# Editing a nanobody against an ArsR/SmtB family transcription factor

The target is a metalloregulator ArsR/SmtB family transcription factor from Micrococcales.

Target sequence: MVQMTAESEDRAIAGAVDVFRTLAEGTRIRIILALAQHPESSVGQLASRVGRPAPAVSQHLNRLQRSGMVRRQRDGQRMLYHLVDEHAADLANTALHYAAVHLEDRPTHHAQTR

Starting nanobody, numbered sequentially along the chain: QVQLVESGGGSVQAGGSLRLSCAASGNVAILENLGWFRQAPGKEREGVAALTKLFDETYYADSVKGRFTVSLDNAKNTVYLQMNSLKPEDTALYYCAASDRIISNFLKNPDKVNYWGQGTQVTVSA

Here is the predicted structure of the unmutated complex.
């Protein structure tokens, strides 16, 4: 039997909030979805796919790694990034679907419009 | 709900060209991977060409690279497959395919396709 406490439940909720805070950024959503499609990618490949400078993408990758959504692995002279598992991509895809169905008329936070 | 309707199939001599069209209707805003699969008699359905709408990125099976081009007219919600330098081996029933998710290896994962068209026949004679 797993013993559940008020502290354990509070930590679980705080963790979920941190997950959504990490995903509340357009470039990070794009990086996650690019990695869902191309499972092992360098910073340069990701920067090209998401349309942002490599230093900005690298900063976002550090945030995603700290949150446990991506991992990196050295491949020769470069670092390749991949999703830890399918959950981050599932969340990002679900958010895109939700927005397309329910929020289509609302402007985006990053000046990208419908 | 999304409906996919293919057109443009037919018979052509080897070396010829055809353009397939796939008109998408319904709640098309949810679609992220769109493309084409084909199935020749006695063979399994295989991915041909597709694109990811979010990244405006196209990708192809090795057997068609350099000969086929997939494109999207976003205003018409229509996916095209331009097929050049056709070979008898390209003879197949061609299916429009779409997914509402961005996934790895879309062309190798027909199980993850959410929406299929009914197919259009392409026949390439020697």
């Amino acid at each position: 039997m797993v013993q559940m406490t008020a502290e354990s439940e509070d930590r679980a909720i705080a963790g979920a909030v941190d997950v959504f805070r990490t995903l509340a950024e357009g470039t990070r959503i794009r990086i996650i979805l690019a990695l869902a499609q191309h499972p092992e990618s360098s910073v340069g490949q990701l920067a090209s796919r998401v349309g942002r400078p490599a230093p900005a993408v690298s900063q976002h990758l550090n945030r995603l790694q700290r949150s446990g959504m991506v991992r990196r692995q050295r491949d020769g002279q470069r670092m390749l990034y991949h999703l830890v598992d399918e959950h981050a991509a599932d969340l990002a895809n679900t958010a895109l679907h939700y927005a397309a169905v329910h929020l289509e008329d609302r402007p985006t936070h990053h000046a990208q419009t419908r | 709900q999304v409906q996919l309707v293919e057109s443009g199939g037919g018979s052509v001599q080897a070396g010829g060209s055809l353009r397939l069209s796939c008109a998408a209707s319904g709640n098309v805003a949810i679609l992220e991977n769109l493309g084409w699969f084909r199935q020749a008699p006695g063979k399994e359905r295989e991915g041909v060409a597709a694109l990811t709408k979010l990244f405006d990125e196209t990708y192809y099976a090795d057997s068609v690279k350099g000969r086929f081009t997939v494109s999207l007219d976003n205003a018409k919600n229509t996916v095209y497959l331009q097929m050049n330098s056709l070979k008898p081996e390209d003879t197949a029933l061609y299916y429009c395919a779409a997914s509402d998710r961005i996934i790895s290896n879309f062309l190798k994962n027909p199980d993850k396709v959410n929406y299929w068209g009914q197919g259009t026949q392409v026949t390439v004679s020697a």

All structures and binding effects here come from computation, not measurement.

## CDR3 and CDR1 around target H97

Modeling suggests that with D100->N and K108->G, both in CDR3, the binder gains affinity. D100 forms a hydrogen bond with target H97, whereas the neutral N100 only grazes it, and position 108 has no lasting target contact as either lysine or glycine. The contacts do not explain the gain. This variant becomes the parent sequence.

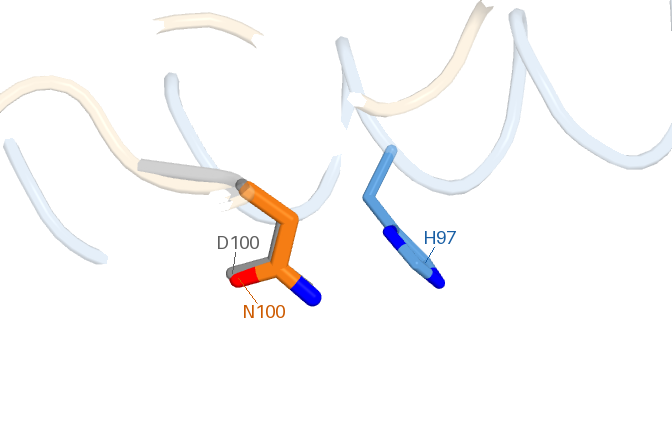
D100->N beside target H97, with the old side chain in gray, the new one in orange and target residues in blue. Dashes in these pictures mark polar contacts in a single prediction; the text goes by what most predictions agree on, which may be fewer bonds.

The variant with N27->S and I30->V in CDR1 is predicted to associate about as readily as the parent sequence. S27 gives up the faint contact of N27 with target A100 and V101. Valine, one carbon smaller than isoleucine, still rests on target H97 but no longer on A100. These contacts seem dispensable, and the parent sequence stays.

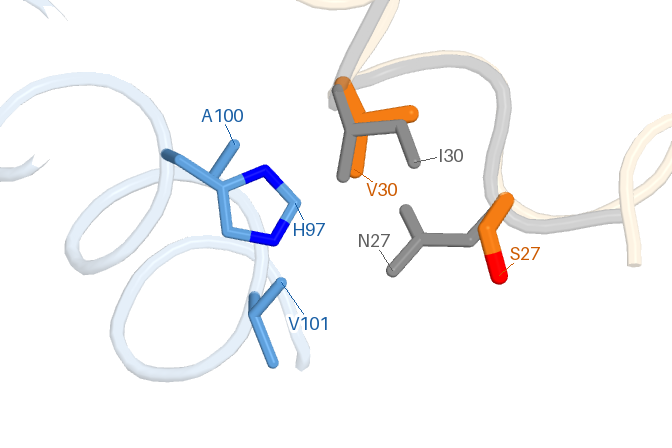
I30->V and N27->S with target H97, A100 and V101.

Next, N33->I in CDR1 raises predicted binding. Neither the polar asparagine nor the hydrophobic isoleucine keeps a contact with the target, so the benefit is presumably indirect, perhaps through better support for the binding loops. The edit is carried forward.

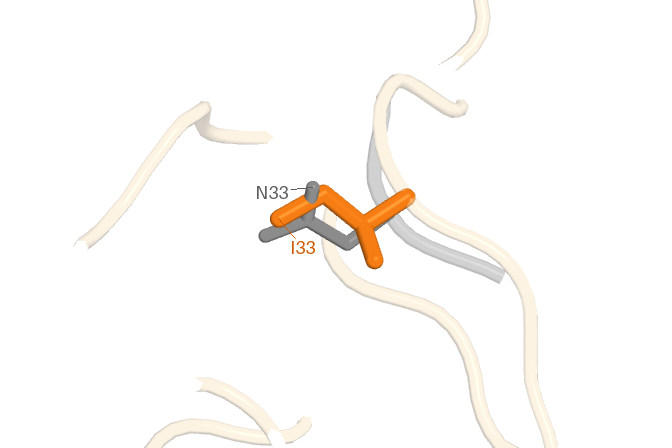
N33->I, with no target residue near enough to be drawn.

## CDR2 and its neighboring loops

The sequence containing F55->Y and Y59->N, both in CDR2, is expected to bind more loosely. F55 lies against target L33, A34 and R49. Tyrosine keeps that packing, and its hydroxyl adds hydrogen bonds to the backbone of target R30 and A34. However, binder L54 comes away from target L33, and N59 lacks the light touch of Y59 on target Q37. New hydrogen bonds evidently do not guarantee a gain, though either edit could be responsible. Neither is kept.

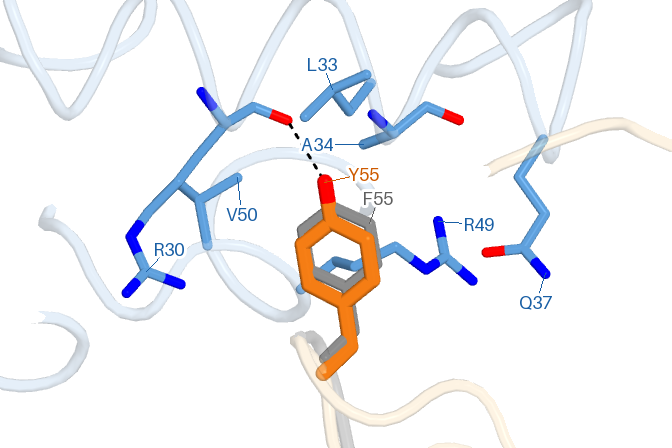
F55->Y among target R30, L33, A34, Q37, R49 and V50.

The next variant combines F55->R, E57->R and Y59->T in CDR2 with I102->P in CDR3. It is predicted to be much the weaker binder and is dropped. No reliable bound structure emerges, so only the old contacts offer clues. F55 packs against target R49 and E57 forms a salt bridge with it, so arginines here could be repelled. I102 packs against target L33 and Q37 and makes a backbone hydrogen bond to N93, which proline, with its constrained backbone and no amide hydrogen, might disrupt.

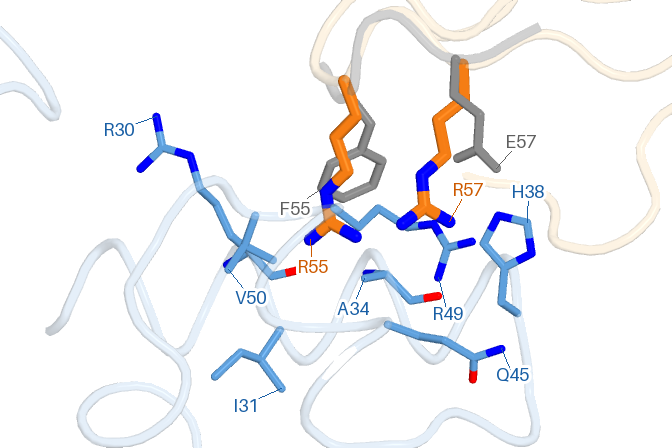
F55->R and E57->R, laid onto the earlier design's pose, near target R30, A34, H38 and R49.

For A29->G with I30->V in CDR1, the affinity forecast is essentially flat. G29 still brushes target A100 but loses the marginal contact of A29 with target E104. V30 again holds target H97 and lets go of A100. This edge of the interface appears to tolerate smaller side chains, and the parent sequence is unchanged.

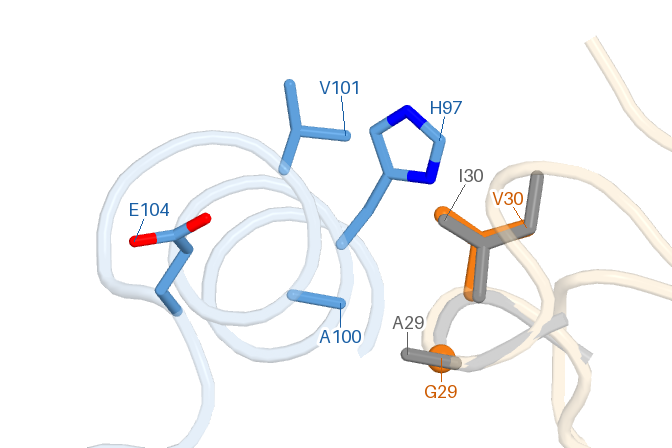
I30->V and A29->G with target H97, A100, V101 and E104.

Modeling suggests that with E32->D, E57->W, Y59->S and S104->Y, spread over all three CDRs, the binder loses much of its affinity. Its placement on the target is uncertain. In the parent sequence, E32 and Y59 only skim target L96 and Q37, respectively, while E57 engages target H38 and R49, and S104 sits against target A36, Q37 and P39. Tryptophan removes the charge that pairs with R49, and tyrosine may crowd position 104, but neither effect is isolated. The variant is discarded.

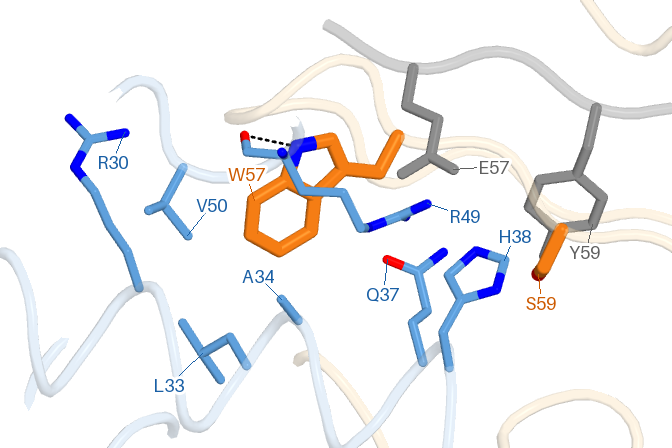
E57->W and Y59->S near target L33, A34, Q37, H38 and R49.

## CDR3 along the target helix from D90 to H97

The variant with the reversal N100->D in CDR3 is predicted to associate as readily as the parent sequence, or nearly so, and is not adopted. Aspartate, like asparagine, only grazes target H97 this time, and binder E57 loses its packing on target H38. Since the two residues seem interchangeable here, the first variant's gain probably owes more to K108->G.

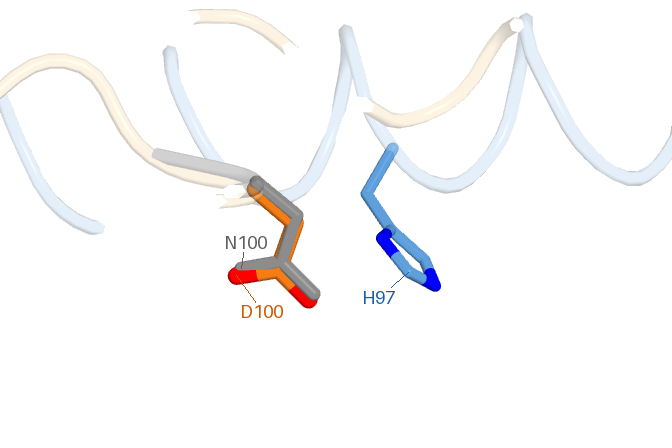
N100->D beside target H97.

Together, R101->N and I102->V in CDR3 sharply lower predicted binding, and no dependable pose is found. In the parent sequence, R101 forms a salt bridge with target D90 and lies along N93, while I102 covers target L33 and Q37. Asparagine is short and uncharged, and valine offers less hydrophobic surface, so either could undermine this patch. Both edits are left behind.

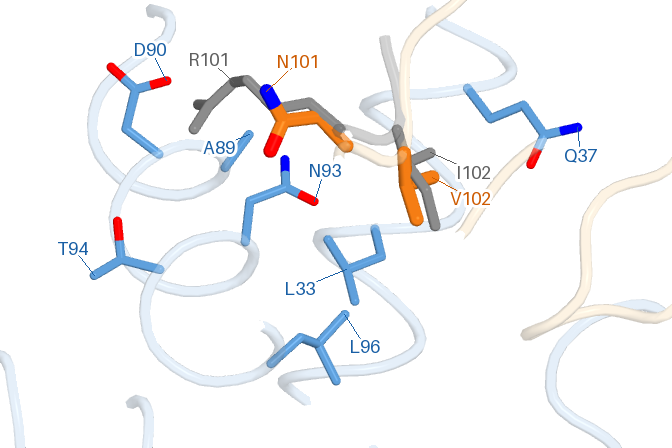
I102->V and R101->N with target L33, Q37, D90 and N93.

The sequence containing R101->H alone is expected to bind far more loosely. Histidine still packs against target N93, but the salt bridge to target D90 is gone. This isolated edit suggests that the reach and positive charge of arginine matter, as histidine is shorter and mostly neutral. R101 stays.

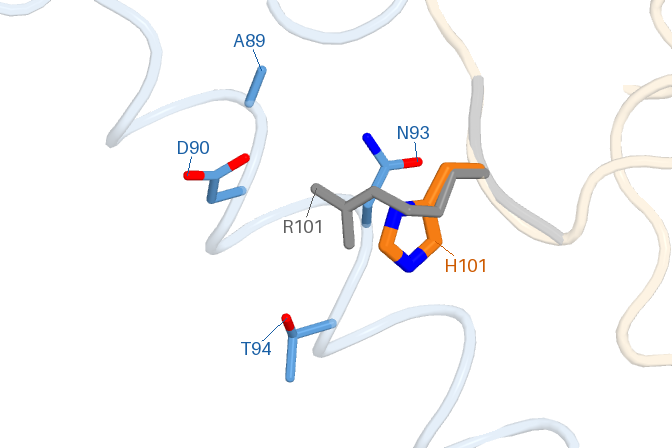
R101->H with target A89, D90, N93 and T94.

Another variant adds L31->V and E32->Q in CDR1 to N100->D and N109->K in CDR3. It is the stronger binder in the model and becomes the parent sequence. D100 now makes the hydrogen bond to target H97 that N100 lacks. Q32 skims target L96 just as E32 does, and positions 31 and 109 have no persistent target contact before or after. The hydrogen bond may help, but N100->D alone made little difference, so the gain seems to involve one or more of the other edits.

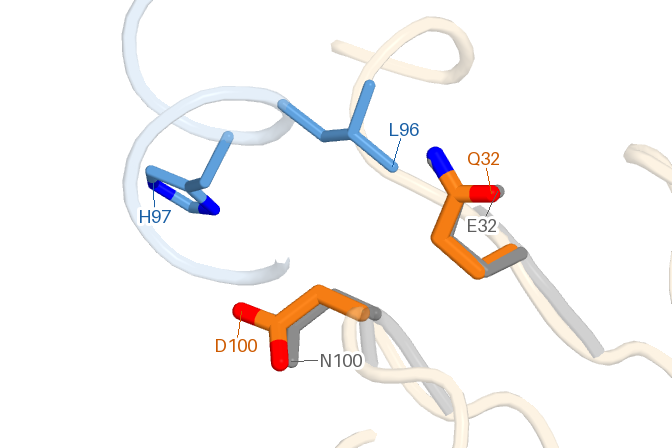
N100->D and E32->Q with target L96 and H97.

For Y59->S in CDR2 with D100->N in CDR3, predicted affinity comes out about level. The hydrogen bond to target H97 fades to a slight touch, S59 loses the tyrosine's marginal contact with target Q37, and binder F55 stops packing against target R49. None of these appears essential, which fits the earlier exchanges at position 100. The parent sequence keeps Y59 and D100.

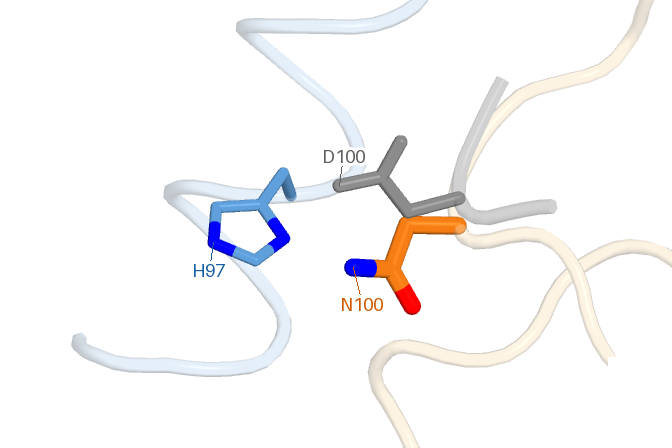
D100->N beside target H97.

## CDR3 and CDR2 around target Q37

Modeling suggests that I102->Q in CDR3 costs the binder a great deal of affinity. Glutamine still packs against target L33 and Q37 and also reaches A36, but the backbone hydrogen bond to target N93 disappears.

The changes spread further. Binder T52 and D100 lose their hydrogen bonds to target Q37 and H97, and binder I30 leaves target A100. New hydrogen bonds from binder Q32 to target N93 and from binder Y59 to target H38, where Y59 now also packs, do not compensate. A polar amide seems a poor substitute for isoleucine next to the hydrophobic target L33, and may shift the whole fit. I102 is retained.

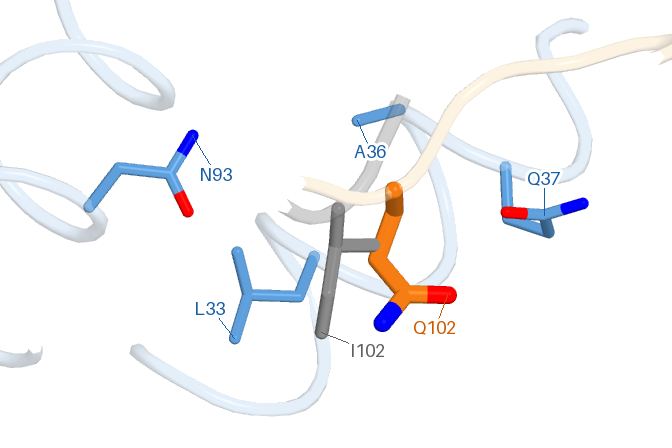
I102->Q with target L33, A36, Q37 and N93.

The variant with Y59->H in CDR2 and S104->I in CDR3 is predicted to associate far less readily than the parent sequence and is set aside. Like serine, I104 makes a backbone-to-backbone hydrogen bond with target A36 and packs against Q37 and P39. H59 lightly touches target H38 as well as Q37. Binder F55 loses its packing on target R49, but that was tolerated earlier. The contacts do not account for so large a drop; strain from a bulkier, branched residue at 104 is one possibility.

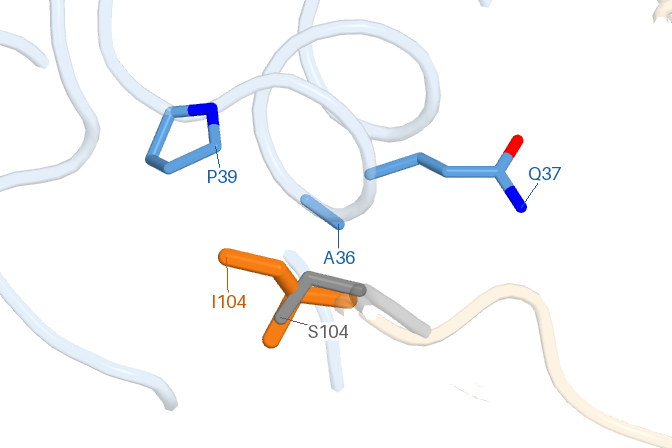
S104->I with target A36, Q37 and P39.

Out in CDR1, N27->E keeps predicted binding roughly steady. N27 brushes target A100 and V101, while E27 brushes only V101, and its charge finds no partner. As with serine earlier, this peripheral position seems to matter little. The edit is not carried forward.

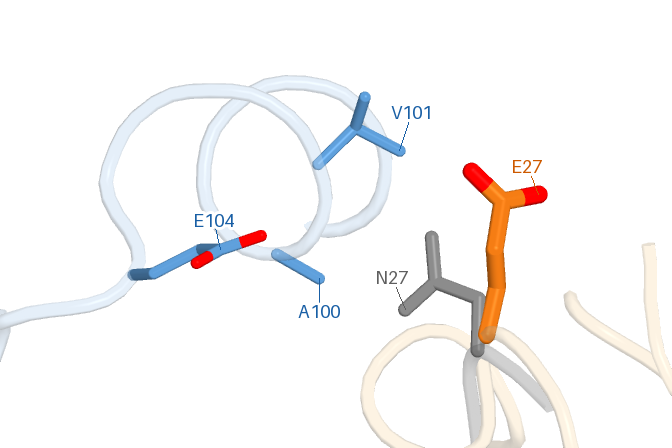
N27->E near target A100, V101 and E104.

The sequence containing T52->E and F55->Q in CDR2 is expected to bind much more loosely, and its bound structure is unresolved. In the parent sequence, T52 packs against target Q37 and forms a hydrogen bond with it, while F55 covers target L33, A34 and R49. A long, charged glutamate may not fit in place of threonine, and glutamine lacks the ring's broad nonpolar face. Their effects cannot be separated, and neither edit is kept.

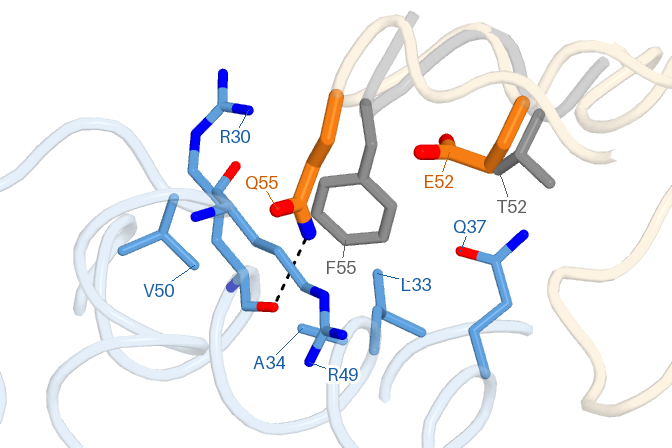
F55->Q and T52->E with target L33, A34, Q37 and R49.

A variant pairing E57->Y in CDR2 with R101->K in CDR3 is predicted to be the weaker binder. Y57 packs against target Q37 and H38, but lacks the glutamate's hydrogen bond to H38 and salt bridge to R49. Binder F55 also slips off R49. K101 stays on target N93 yet makes no salt bridge to D90, suggesting that positive charge alone does not reproduce arginine's geometry. Either lost charge pair could contribute, and the parent sequence stands.

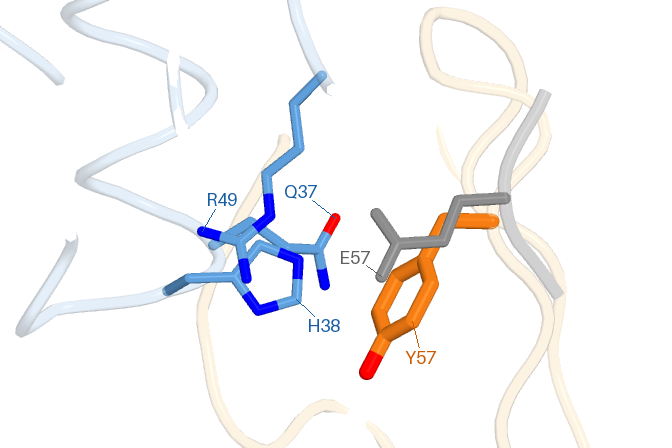
E57->Y with target Q37, H38 and R49.

For T52->N in CDR2 with D100->S in CDR3, the affinity forecast is steeply down. N52 preserves the threonine's hydrogen bond and packing with target Q37, while S100 only grazes target H97. Binder E57 trades packing on target H38 for packing on R49. Losing the H97 hydrogen bond was tolerated with asparagine at 100, so the contacts leave the size of this drop unexplained. The variant is not adopted.

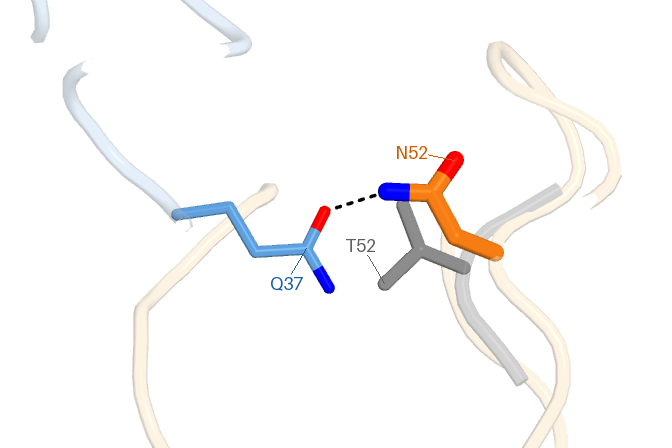
T52->N beside target Q37.

## The interface as a whole

The best design carries L31->V, E32->Q, N33->I, K108->G and N109->K, with position 100 back at aspartate. It is predicted to bind far better than the starting nanobody, and its modeled interface is confident.

Final sequence: QVQLVESGGGSVQAGGSLRLSCAASGNVAIVQILGWFRQAPGKEREGVAALTKLFDETYYADSVKGRFTVSLDNAKNTVYLQMNSLKPEDTALYYCAASDRIISNFLGKPDKVNYWGQGTQVTVSA

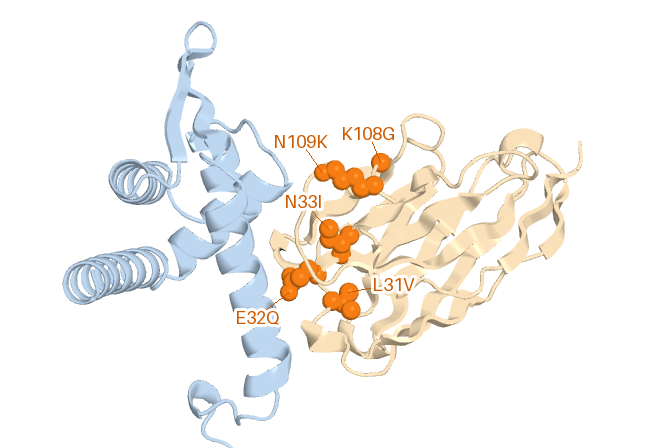
The final complex, with the target in pale blue, the binder in pale orange and side chains that differ from the start as orange spheres.

The predictions favor preserving the central contacts and editing around them, since none of the retained edits makes a substantial target contact. The clearest preferences are in CDR3: arginine at binder 101 to pair with target D90, and hydrophobic isoleucine at 102 against target L33 and Q37, with its backbone bonded to N93. Histidine at 101 and glutamine at 102 are each very costly alone.

With less certainty, because the edits came in groups, the predictions favor a compact threonine at binder 52 against target Q37, phenylalanine at 55 beside L54 over target L33 and A34, glutamate at 57 for target H38 and R49, and a small serine at 104 beside target A36 and P39. Near target H97 there is more freedom: binder 30 accepts isoleucine or valine, and 100 accepts aspartate or asparagine. Away from the contacts, isoleucine is favored at binder 33.

They argue against giving up the charge pairs with target D90 and R49, placing polar side chains over target L33, and adding bulk at binder 52 or 104, even where the familiar contacts appear to survive.